Designing a nanobody against a bacterial cytochrome c

Our target is a protein from Alphaproteobacteria, annotated as cytochrome c. The site we are looking at is a helical surface, formed mainly by the stretch from Pro87 to Leu106, together with Gln29 and Ala58. Whatever we say about binding here comes from computed structures and computed outcomes, and none of it is measured.

Target sequence: MMTAVLLTAPANAFDVMRPDYGGRVEQYQARLARAEARGEQIRIGPTECDSSCTLYLAAHNSCVSEGAVFGFHAPWFGGPDGGVVDPRMTAVFAAHYKPALRQAFLAHVRRNGNQAPGPMLRITGRQLAAYGYRLC

Starting nanobody: QVQLQESGGGLVQAGGSLRLSCAASGSNFESYVVGWYRQAPGKQREFVAISFDDYISYAGSVKGRFTISRDNAKNTVYLQMNSLEPEDTAVYYCNVVTIILSYWGQGTQVTVSA

A model of the two together, with the target as the first chain:
Amino acid sequence: MMTAVLLTAPANAFDVMRPDYGGRVEQYQARLARAEARGEQIRIGPTECDSSCTLYLAAHNSCVSEGAVFGFHAPWFGGPDGGVVDPRMTAVFAAHYKPALRQAFLAHVRRNGNQAPGPMLRITGRQLAAYGYRLC
Amino acid sequence: QVQLQESGGGLVQAGGSLRLSCAASGSNFESYVVGWYRQAPGKQREFVAISFDDYISYAGSVKGRFTISRDNAKNTVYLQMNSLEPEDTAVYYCNVVTIILSYWGQGTQVTVSA
Repeated sequence: MMTAVLLTAPANAFDVMRPDYGGRVEQYQARLARAEARGEQIRIGPTECDSSCTLYLAAHNSCVSEGAVFGFHAPWFGGPDGGVVDPRMTAVFAAHYKPALRQAFLAHVRRNGNQAPGPMLRITGRQLAAYGYRLC
Repeated sequence: QVQLQESGGGLVQAGGSLRLSCAASGSNFESYVVGWYRQAPGKQREFVAISFDDYISYAGSVKGRFTISRDNAKNTVYLQMNSLEPEDTAVYYCNVVTIILSYWGQGTQVTVSA
């Protein structure tokens, strides 16, 4: 007897399965807000997630793959050619990271001053699990 | 939802001082990103100061004259403004931000006379 139900359950999920190097913070804020409103799980696969992509870690129901690689640096005013660190958005990023990640992020920001874009602090999904982030 | 209520604005002579206060409703005040912004007539709202944990930042135009501080037990953030100049005349807004939402107070007028 064949089941009428598909083998795949309907997923209420948003998958990051290709490298995401970030972009305008507002776009990531909007996507995060939409996921929260719809109850979507944000799942970050074994790929690169940098800069404003890391905002997805703030999602209540997010998970990361062990093989994911995250790049953290302070957000800034201006475009991809650079600018001045955005202190308001830096504080917002920090406030929404779990404590161990927050401390590492803020120490990294302090070491790099007002340089923008600054060098990336690289942390794997496995390392984020040690900071209390959920694995997929 | 966070409600914000500013106080402490007024008229002051150049060189004088004012202390602005912003009382916030809600729990977990210590986890809020809290800031002060200002808007002069005909200009865009501009950043003044921000505080989160031990991360504090100031606009260049106010460094050394203004100090942001907070009292988590009273759910209150302060802006101590010293050595005021006529260019500091503006409506000052308290702001609380999260990753998704931003909450603003109604503002308090600061007027610095020459």

Residues are numbered sequentially along each chain, without an antibody numbering scheme. At each step a script makes changes to the best design so far, and we compare the two.

1. We begin with Val33Phe/Phe52Tyr/Asp54Tyr, and predicted affinity decreases sharply. In the starting nanobody, Val33 of CDR1 rests on the target's Ala91 and Val92. In CDR2, Phe52 lies against the target's Ala94, Ala95 and Arg102, while Asp54 forms a salt bridge with its Arg110. The variant has no reliable placement on the target. A ring at position 33 may be too bulky against the helix, but we cannot separate its effect from the others.

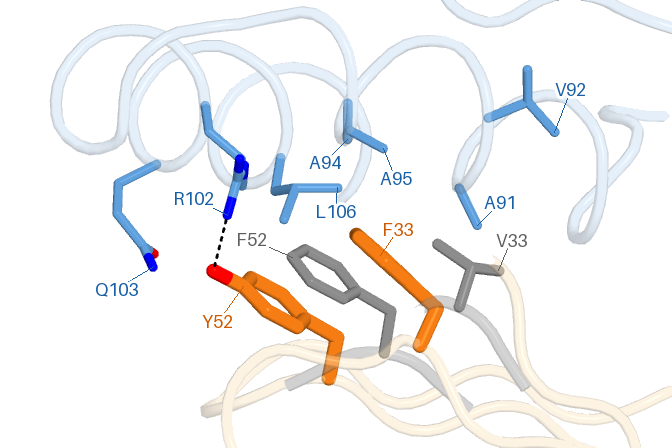
Val33Phe and Phe52Tyr near the target's Ala91, Val92, Ala94, Ala95 and Arg102, with old side chains in gray, new ones in orange and target residues in blue. Each close-up shows one of several predicted models, with close polar atoms joined by dashes; the text follows the consensus of the predictions, so the two can differ.

2. With Ile50Leu/Tyr55Leu/Ile99Arg, predicted affinity is far lower, and the modelled binding position is uncertain. The binder's Ile50 normally touches Pro87 and Arg88, and its Tyr55 spans Pro87, Thr90, Ala91 and Leu106. Ile99, in CDR3, sits among the target's Leu32, Leu55, Ala58, Val92 and His96, with its backbone hydrogen bonded to Gln29 and His96. A charge plausibly suits that largely nonpolar patch poorly, though losing the tyrosine ring could matter too.

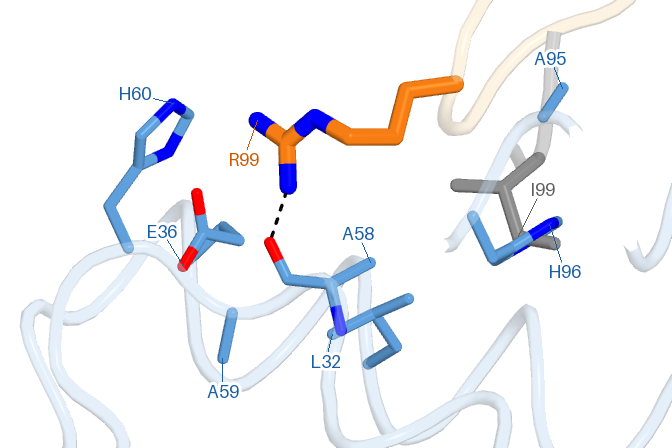
Ile99Arg beside the target's Leu32, Glu36, Ala58 and His96.

3. Val33Thr/Phe52Leu/Ser102Gly is markedly inferior by the score. No dependable complex emerges, so we can only reason from the old contacts. Threonine brings a hydroxyl toward the target's nonpolar Ala91 and Val92, and leucine lacks the flat face that phenylalanine lays over Ala94 and Ala95. Either may be costly. The binder's Ser102 only grazes Arg88 in the starting design.

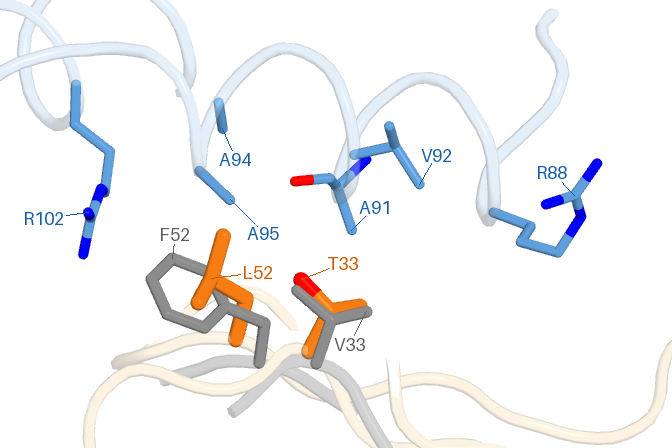
Phe52Leu and Val33Thr with the target's Ala91, Val92, Ala94, Ala95 and Arg102.

4. Next comes Ile50Val/Phe52Trp/Ile99Val, for which predicted affinity decreases greatly. These substitutions look conservative, yet the model cannot settle on a binding position. Tryptophan may be too wide for the space beside the target's Ala94 and Arg102, and valine at 99 may reach less well toward its Leu32 and His96. The shorter side chain at 50 cannot be judged from this combination.

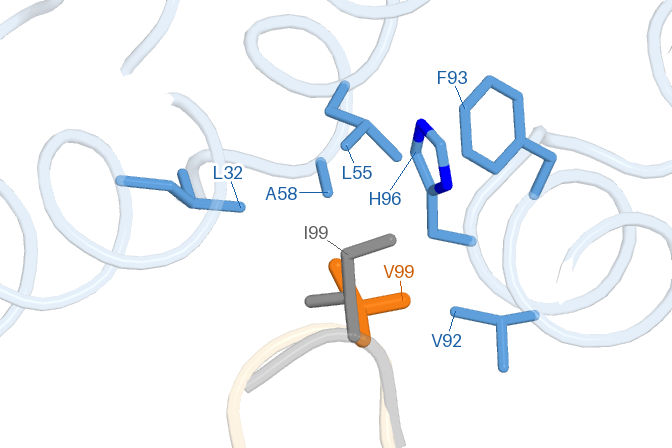
Ile99Val among the target's Leu32, Leu55, Ala58, Val92 and His96.

5. For Asp54Trp/Ile99His, predicted affinity is lower. Here we do have a complex to inspect. Trp54 gives up the salt bridge, but hydrogen bonds to the target's Gln103 and lies against Leu106, Ala107 and Arg110. His99 merely brushes Ala58, Ala95 and His96, losing isoleucine's packing and backbone hydrogen bonds. The binder's Val33 also loses Val92, and its Val97 loses Arg88. The loosening around the more polar residue at 99 seems to outweigh the gains at 54.

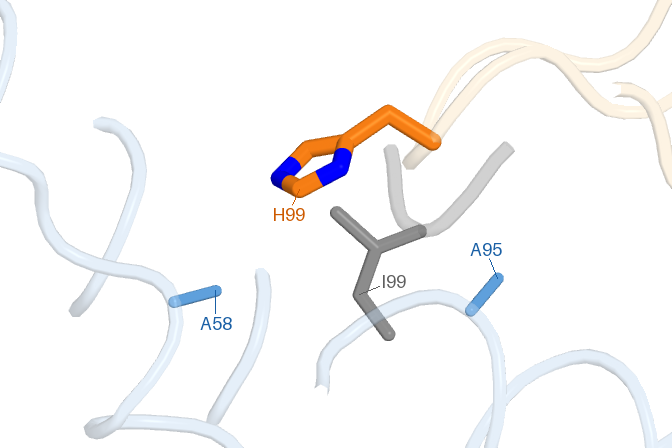
Ile99His near the target's Ala58 and Ala95, with the old binder laid onto the new pose.

6. Phe52Trp/Tyr55His/Ile99Val gives a much lower predicted affinity and no trustworthy docking. It shares Trp52 and Val99 with step 4, which casts suspicion on that pair without telling us which matters. Histidine at 55 also offers a smaller, more polar ring to the target's Ala91 and Leu106.

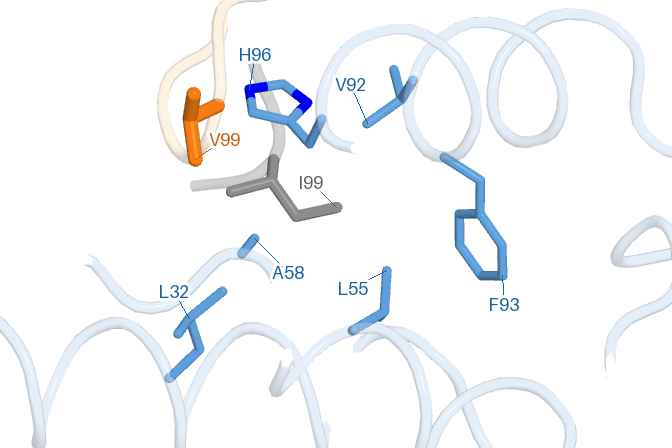
Ile99Val with the target's Leu32, Leu55, Val92 and His96, the variant laid onto the earlier design's pose.

7. Ser31Arg/Ile100Val leaves predicted affinity essentially unchanged. Arginine at 31, like serine, hardly reaches the target's Ala95. Val100 keeps isoleucine's contact with Ala33 but lets go of Leu32. Both positions appear peripheral, and the starting nanobody remains the best design so far.

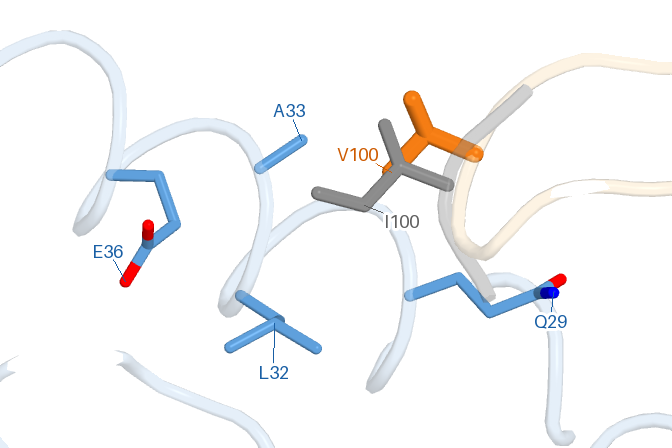
Ile100Val beside the target's Gln29, Leu32, Ala33 and Glu36.

8. With Ile50Val/Asn95Gly/Val97Ile, predicted affinity increases. Val50 still touches the target's Pro87 and Arg88, and Ile97 meets Arg88 and Val92 as valine did. Gly95 makes no lasting contact, where asparagine only skimmed Arg88. Elsewhere, the binder's Tyr37 gains a hydrogen bond to Arg88 and its Tyr55 loses Pro87. Removing the asparagine may give Arg88 room to reach Tyr37, although no change is tested alone. We carry all three forward.

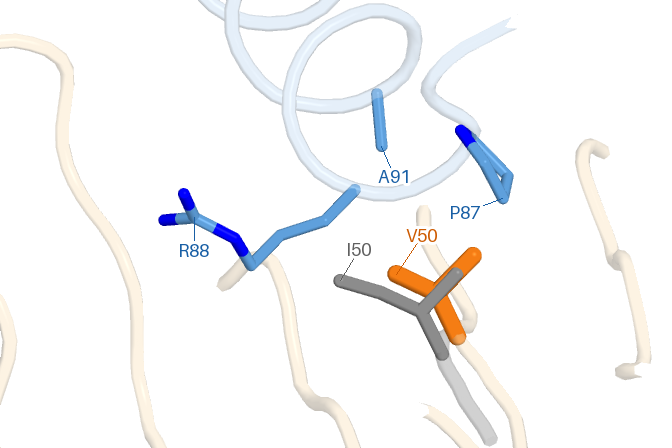
Ile50Val next to the target's Pro87, Arg88 and Ala91.

9. Now take Asp54Tyr/Ile97Trp/Ile99Phe, where predicted affinity is higher. Tyr54 exchanges the Arg110 salt bridge for packing on the target's Leu106, while the binder's neighbouring Asp53 gains a salt bridge with Arg102. Trp97 keeps Arg88 but loses Val92. Phe99 retains Leu32, His96 and the backbone hydrogen bond to Gln29, giving up Leu55 and Val92, and the binder's Ser57 leaves Pro87. Broad rings and the new charge pair may more than cover those losses. This becomes the best design so far.

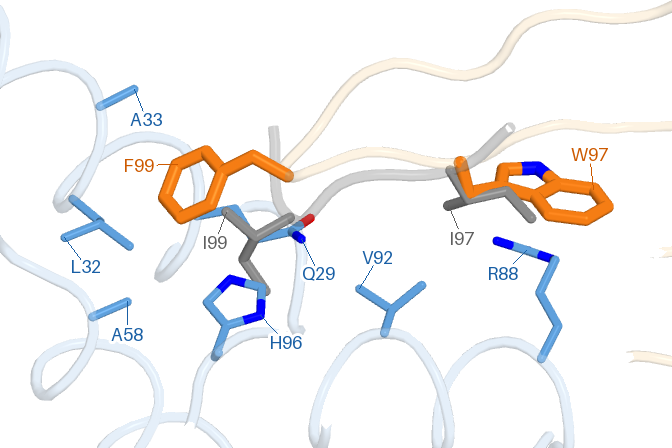
Ile99Phe and Ile97Trp with the target's Gln29, Leu32, Arg88, Val92 and His96.

10. Phe52Tyr/Phe99Ala/Ile100Val is inferior by the score. Tyr52 preserves phenylalanine's packing and adds a hydrogen bond to the target's Arg102. Ala99 still touches His96, and its backbone bonds to both Gln29 and His96, but it loses Leu32. Val100 withdraws from Gln29 and Ala33 and scarcely meets Leu32. The binder's Ser57 and Trp97 regain Pro87 and Val92, respectively. Since Val100 was tolerated in step 7, the missing ring at 99 is the likelier cost, one that extra hydrogen bonds apparently do not repay.

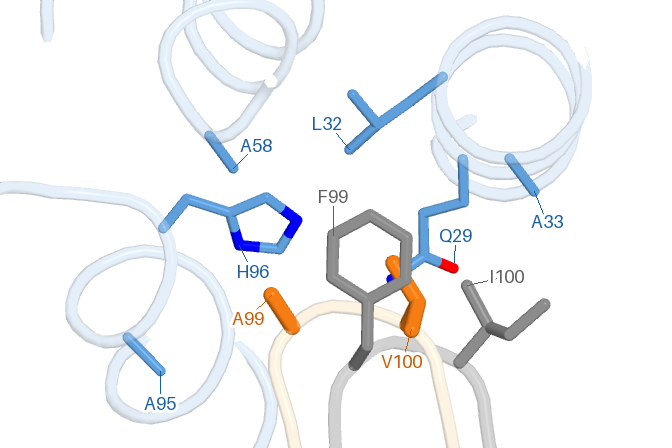
Phe99Ala and Ile100Val near the target's Gln29, Leu32, Ala33 and His96.

11. Predicted affinity decreases with Tyr54Thr/Trp97Val/Phe99Ile. Thr54 hydrogen bonds to the target's Arg110 instead of covering Leu106. Val97 trades Arg88 for Val92, and Ile99 trades His96 for Leu55 and Val92. The binder's Tyr55 and Ser57 return to Pro87, but its Asp53 loses the salt bridge with Arg102. This roughly reverses step 9 and supports the aromatic residues as a group, without ranking them.

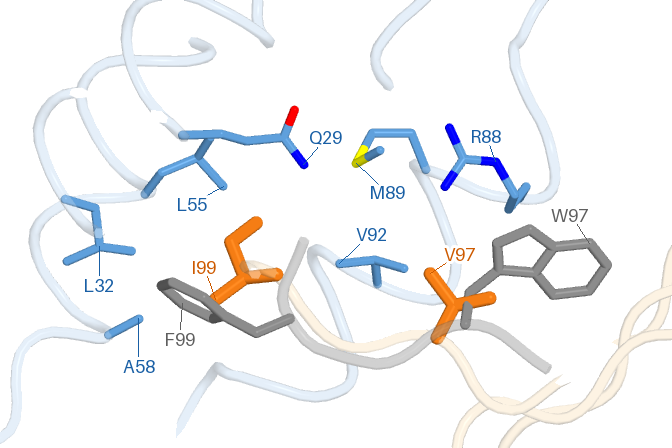
Phe99Ile and Trp97Val among the target's Leu32, Leu55, Arg88 and Val92.

12. Val33Ala/Trp97Asn/Phe99Val lowers predicted affinity steeply, leaving no convincing bound arrangement. Every change shrinks a side chain that packs against the target: Val33 on Ala91 and Val92, Trp97 on Arg88, and Phe99 on Leu32 and His96. Probably too little nonpolar surface remains to hold the nanobody in place.

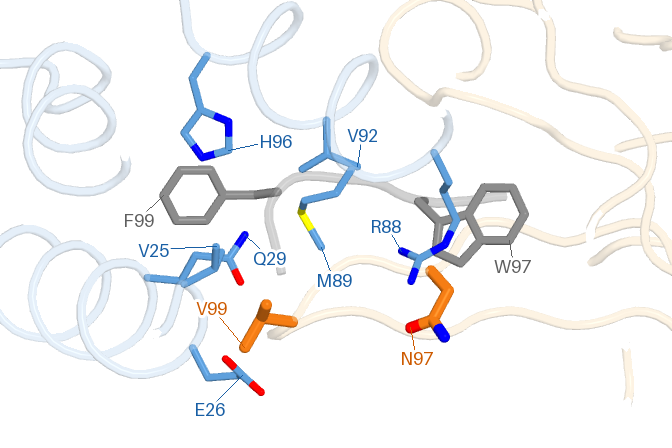
Phe99Val and Trp97Asn near the target's Gln29, Arg88, Val92 and His96, the variant laid onto the earlier design's pose.

13. Gly95Glu/Leu101Gly is superior by the score. Where glycine offered nothing, Glu95 lies against the target's Arg88 and forms a salt bridge with it. Position 101 has no steady contact before or after. The binder's Ser102 now hydrogen bonds to Arg88 while Tyr37 no longer does, Trp97 shifts from Arg88 to Val92 and His96, and Phe99 loses its backbone bond to Gln29. The charge pair is the natural explanation, although glycine at 101 may help the loop rearrange. We keep both changes.

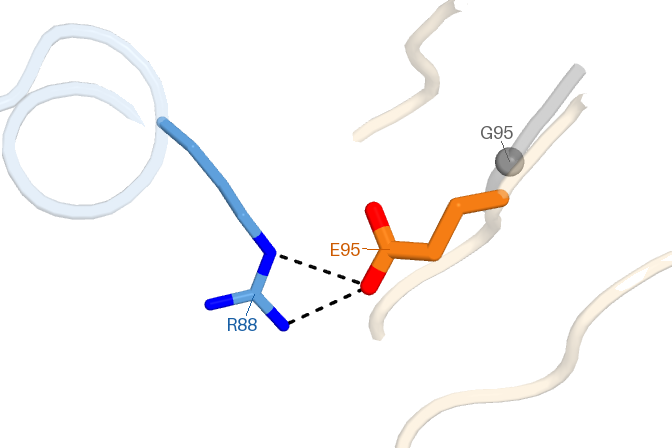
Gly95Glu beside the target's Arg88.

14. For Val50Phe/Ser102Ala, predicted affinity is far lower, and the nanobody's placement becomes doubtful. Val50 fits against the target's Pro87, where a phenyl ring may be too large. Alanine at 102 removes the hydroxyl available to bond with Arg88. Both losses are plausible, and we cannot apportion them.

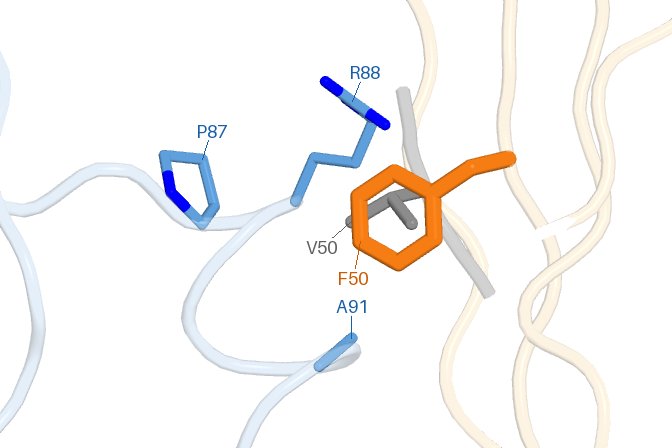
Val50Phe with the target's Pro87, Arg88 and Ala91.

15. Val33Phe/Tyr54Asn brings a large decrease in predicted affinity, with no credible model of the complex. In the best design so far, Tyr54 covers the target's Leu106 and hydrogen bonds to the backbone of Gln103, a reach that asparagine lacks. But aspartate and threonine at 54 both allowed docking, and Phe33 also appeared in step 1, so crowding against Ala91 and Val92 is the stronger suspect.

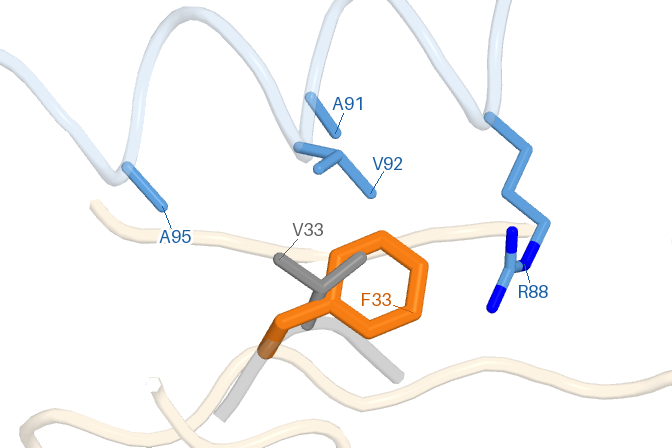
Val33Phe next to the target's Arg88, Ala91, Val92 and Ala95.

16. Phe52Trp/Tyr55His/Phe99Tyr is far inferior by the score, and its binding position is unresolved. Every variant carrying Trp52 has behaved this way, though always with other changes. His55 may cover the target's Thr90, Ala91 and Leu106 less well than tyrosine, and Tyr99 adds a hydroxyl where phenylalanine rests on Ala58 and His96. Keeping a ring at each position is not sufficient here.

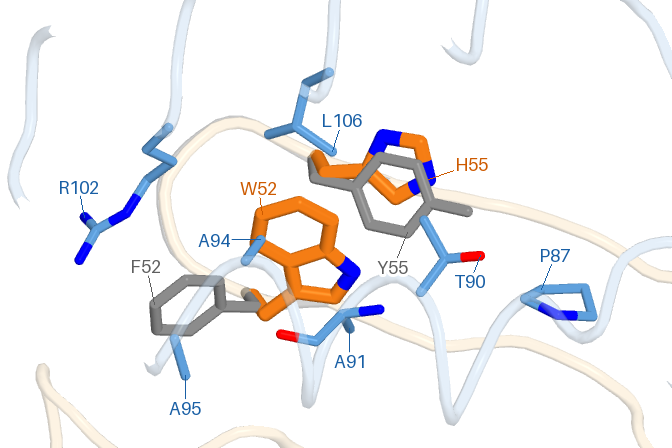
Phe52Trp and Tyr55His near the target's Thr90, Ala91, Ala94, Arg102 and Leu106, the variant laid onto the earlier design's pose.

The best design overall is the one from step 13, which differs from the start by Ile50Val/Asp54Tyr/Asn95Glu/Val97Trp/Ile99Phe/Leu101Gly. Its predicted affinity is far higher than the starting nanobody's, and its interface is modelled with confidence.

Final nanobody: QVQLQESGGGLVQAGGSLRLSCAASGSNFESYVVGWYRQAPGKQREFVAVSFDYYISYAGSVKGRFTISRDNAKNTVYLQMNSLEPEDTAVYYCEVWTFIGSYWGQGTQVTVSA

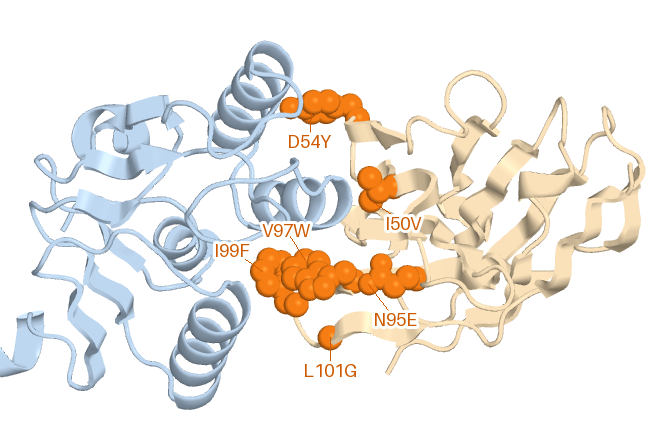
The whole final complex, with the target in pale blue, the binder in pale orange and side chains that differ from the start as orange spheres.

So what does this target want? The predictions favor a close nonpolar fit along its helices. That means compact valines at binder positions 33 and 50, the first on Ala91 and Val92 and the second joining the framework's Phe47 on Pro87. Around them they favor aromatic side chains: Phe52 over Ala94, Ala95 and Arg102, Tyr54 and Tyr55 around Leu106, Trp97 on Val92 and His96, and Phe99 on Ala58 and His96. They also favor acidic partners for the target's arginines, with Asp53 facing Arg102 and Glu95, assisted by Ser102, facing Arg88.

The predictions argue against bulky rings at binder positions 33 and 50, tryptophan at 52, replacing Tyr55, and small, polar or charged side chains at 99. Because the changes always come in groups, these preferences are inferences about a modelled interface.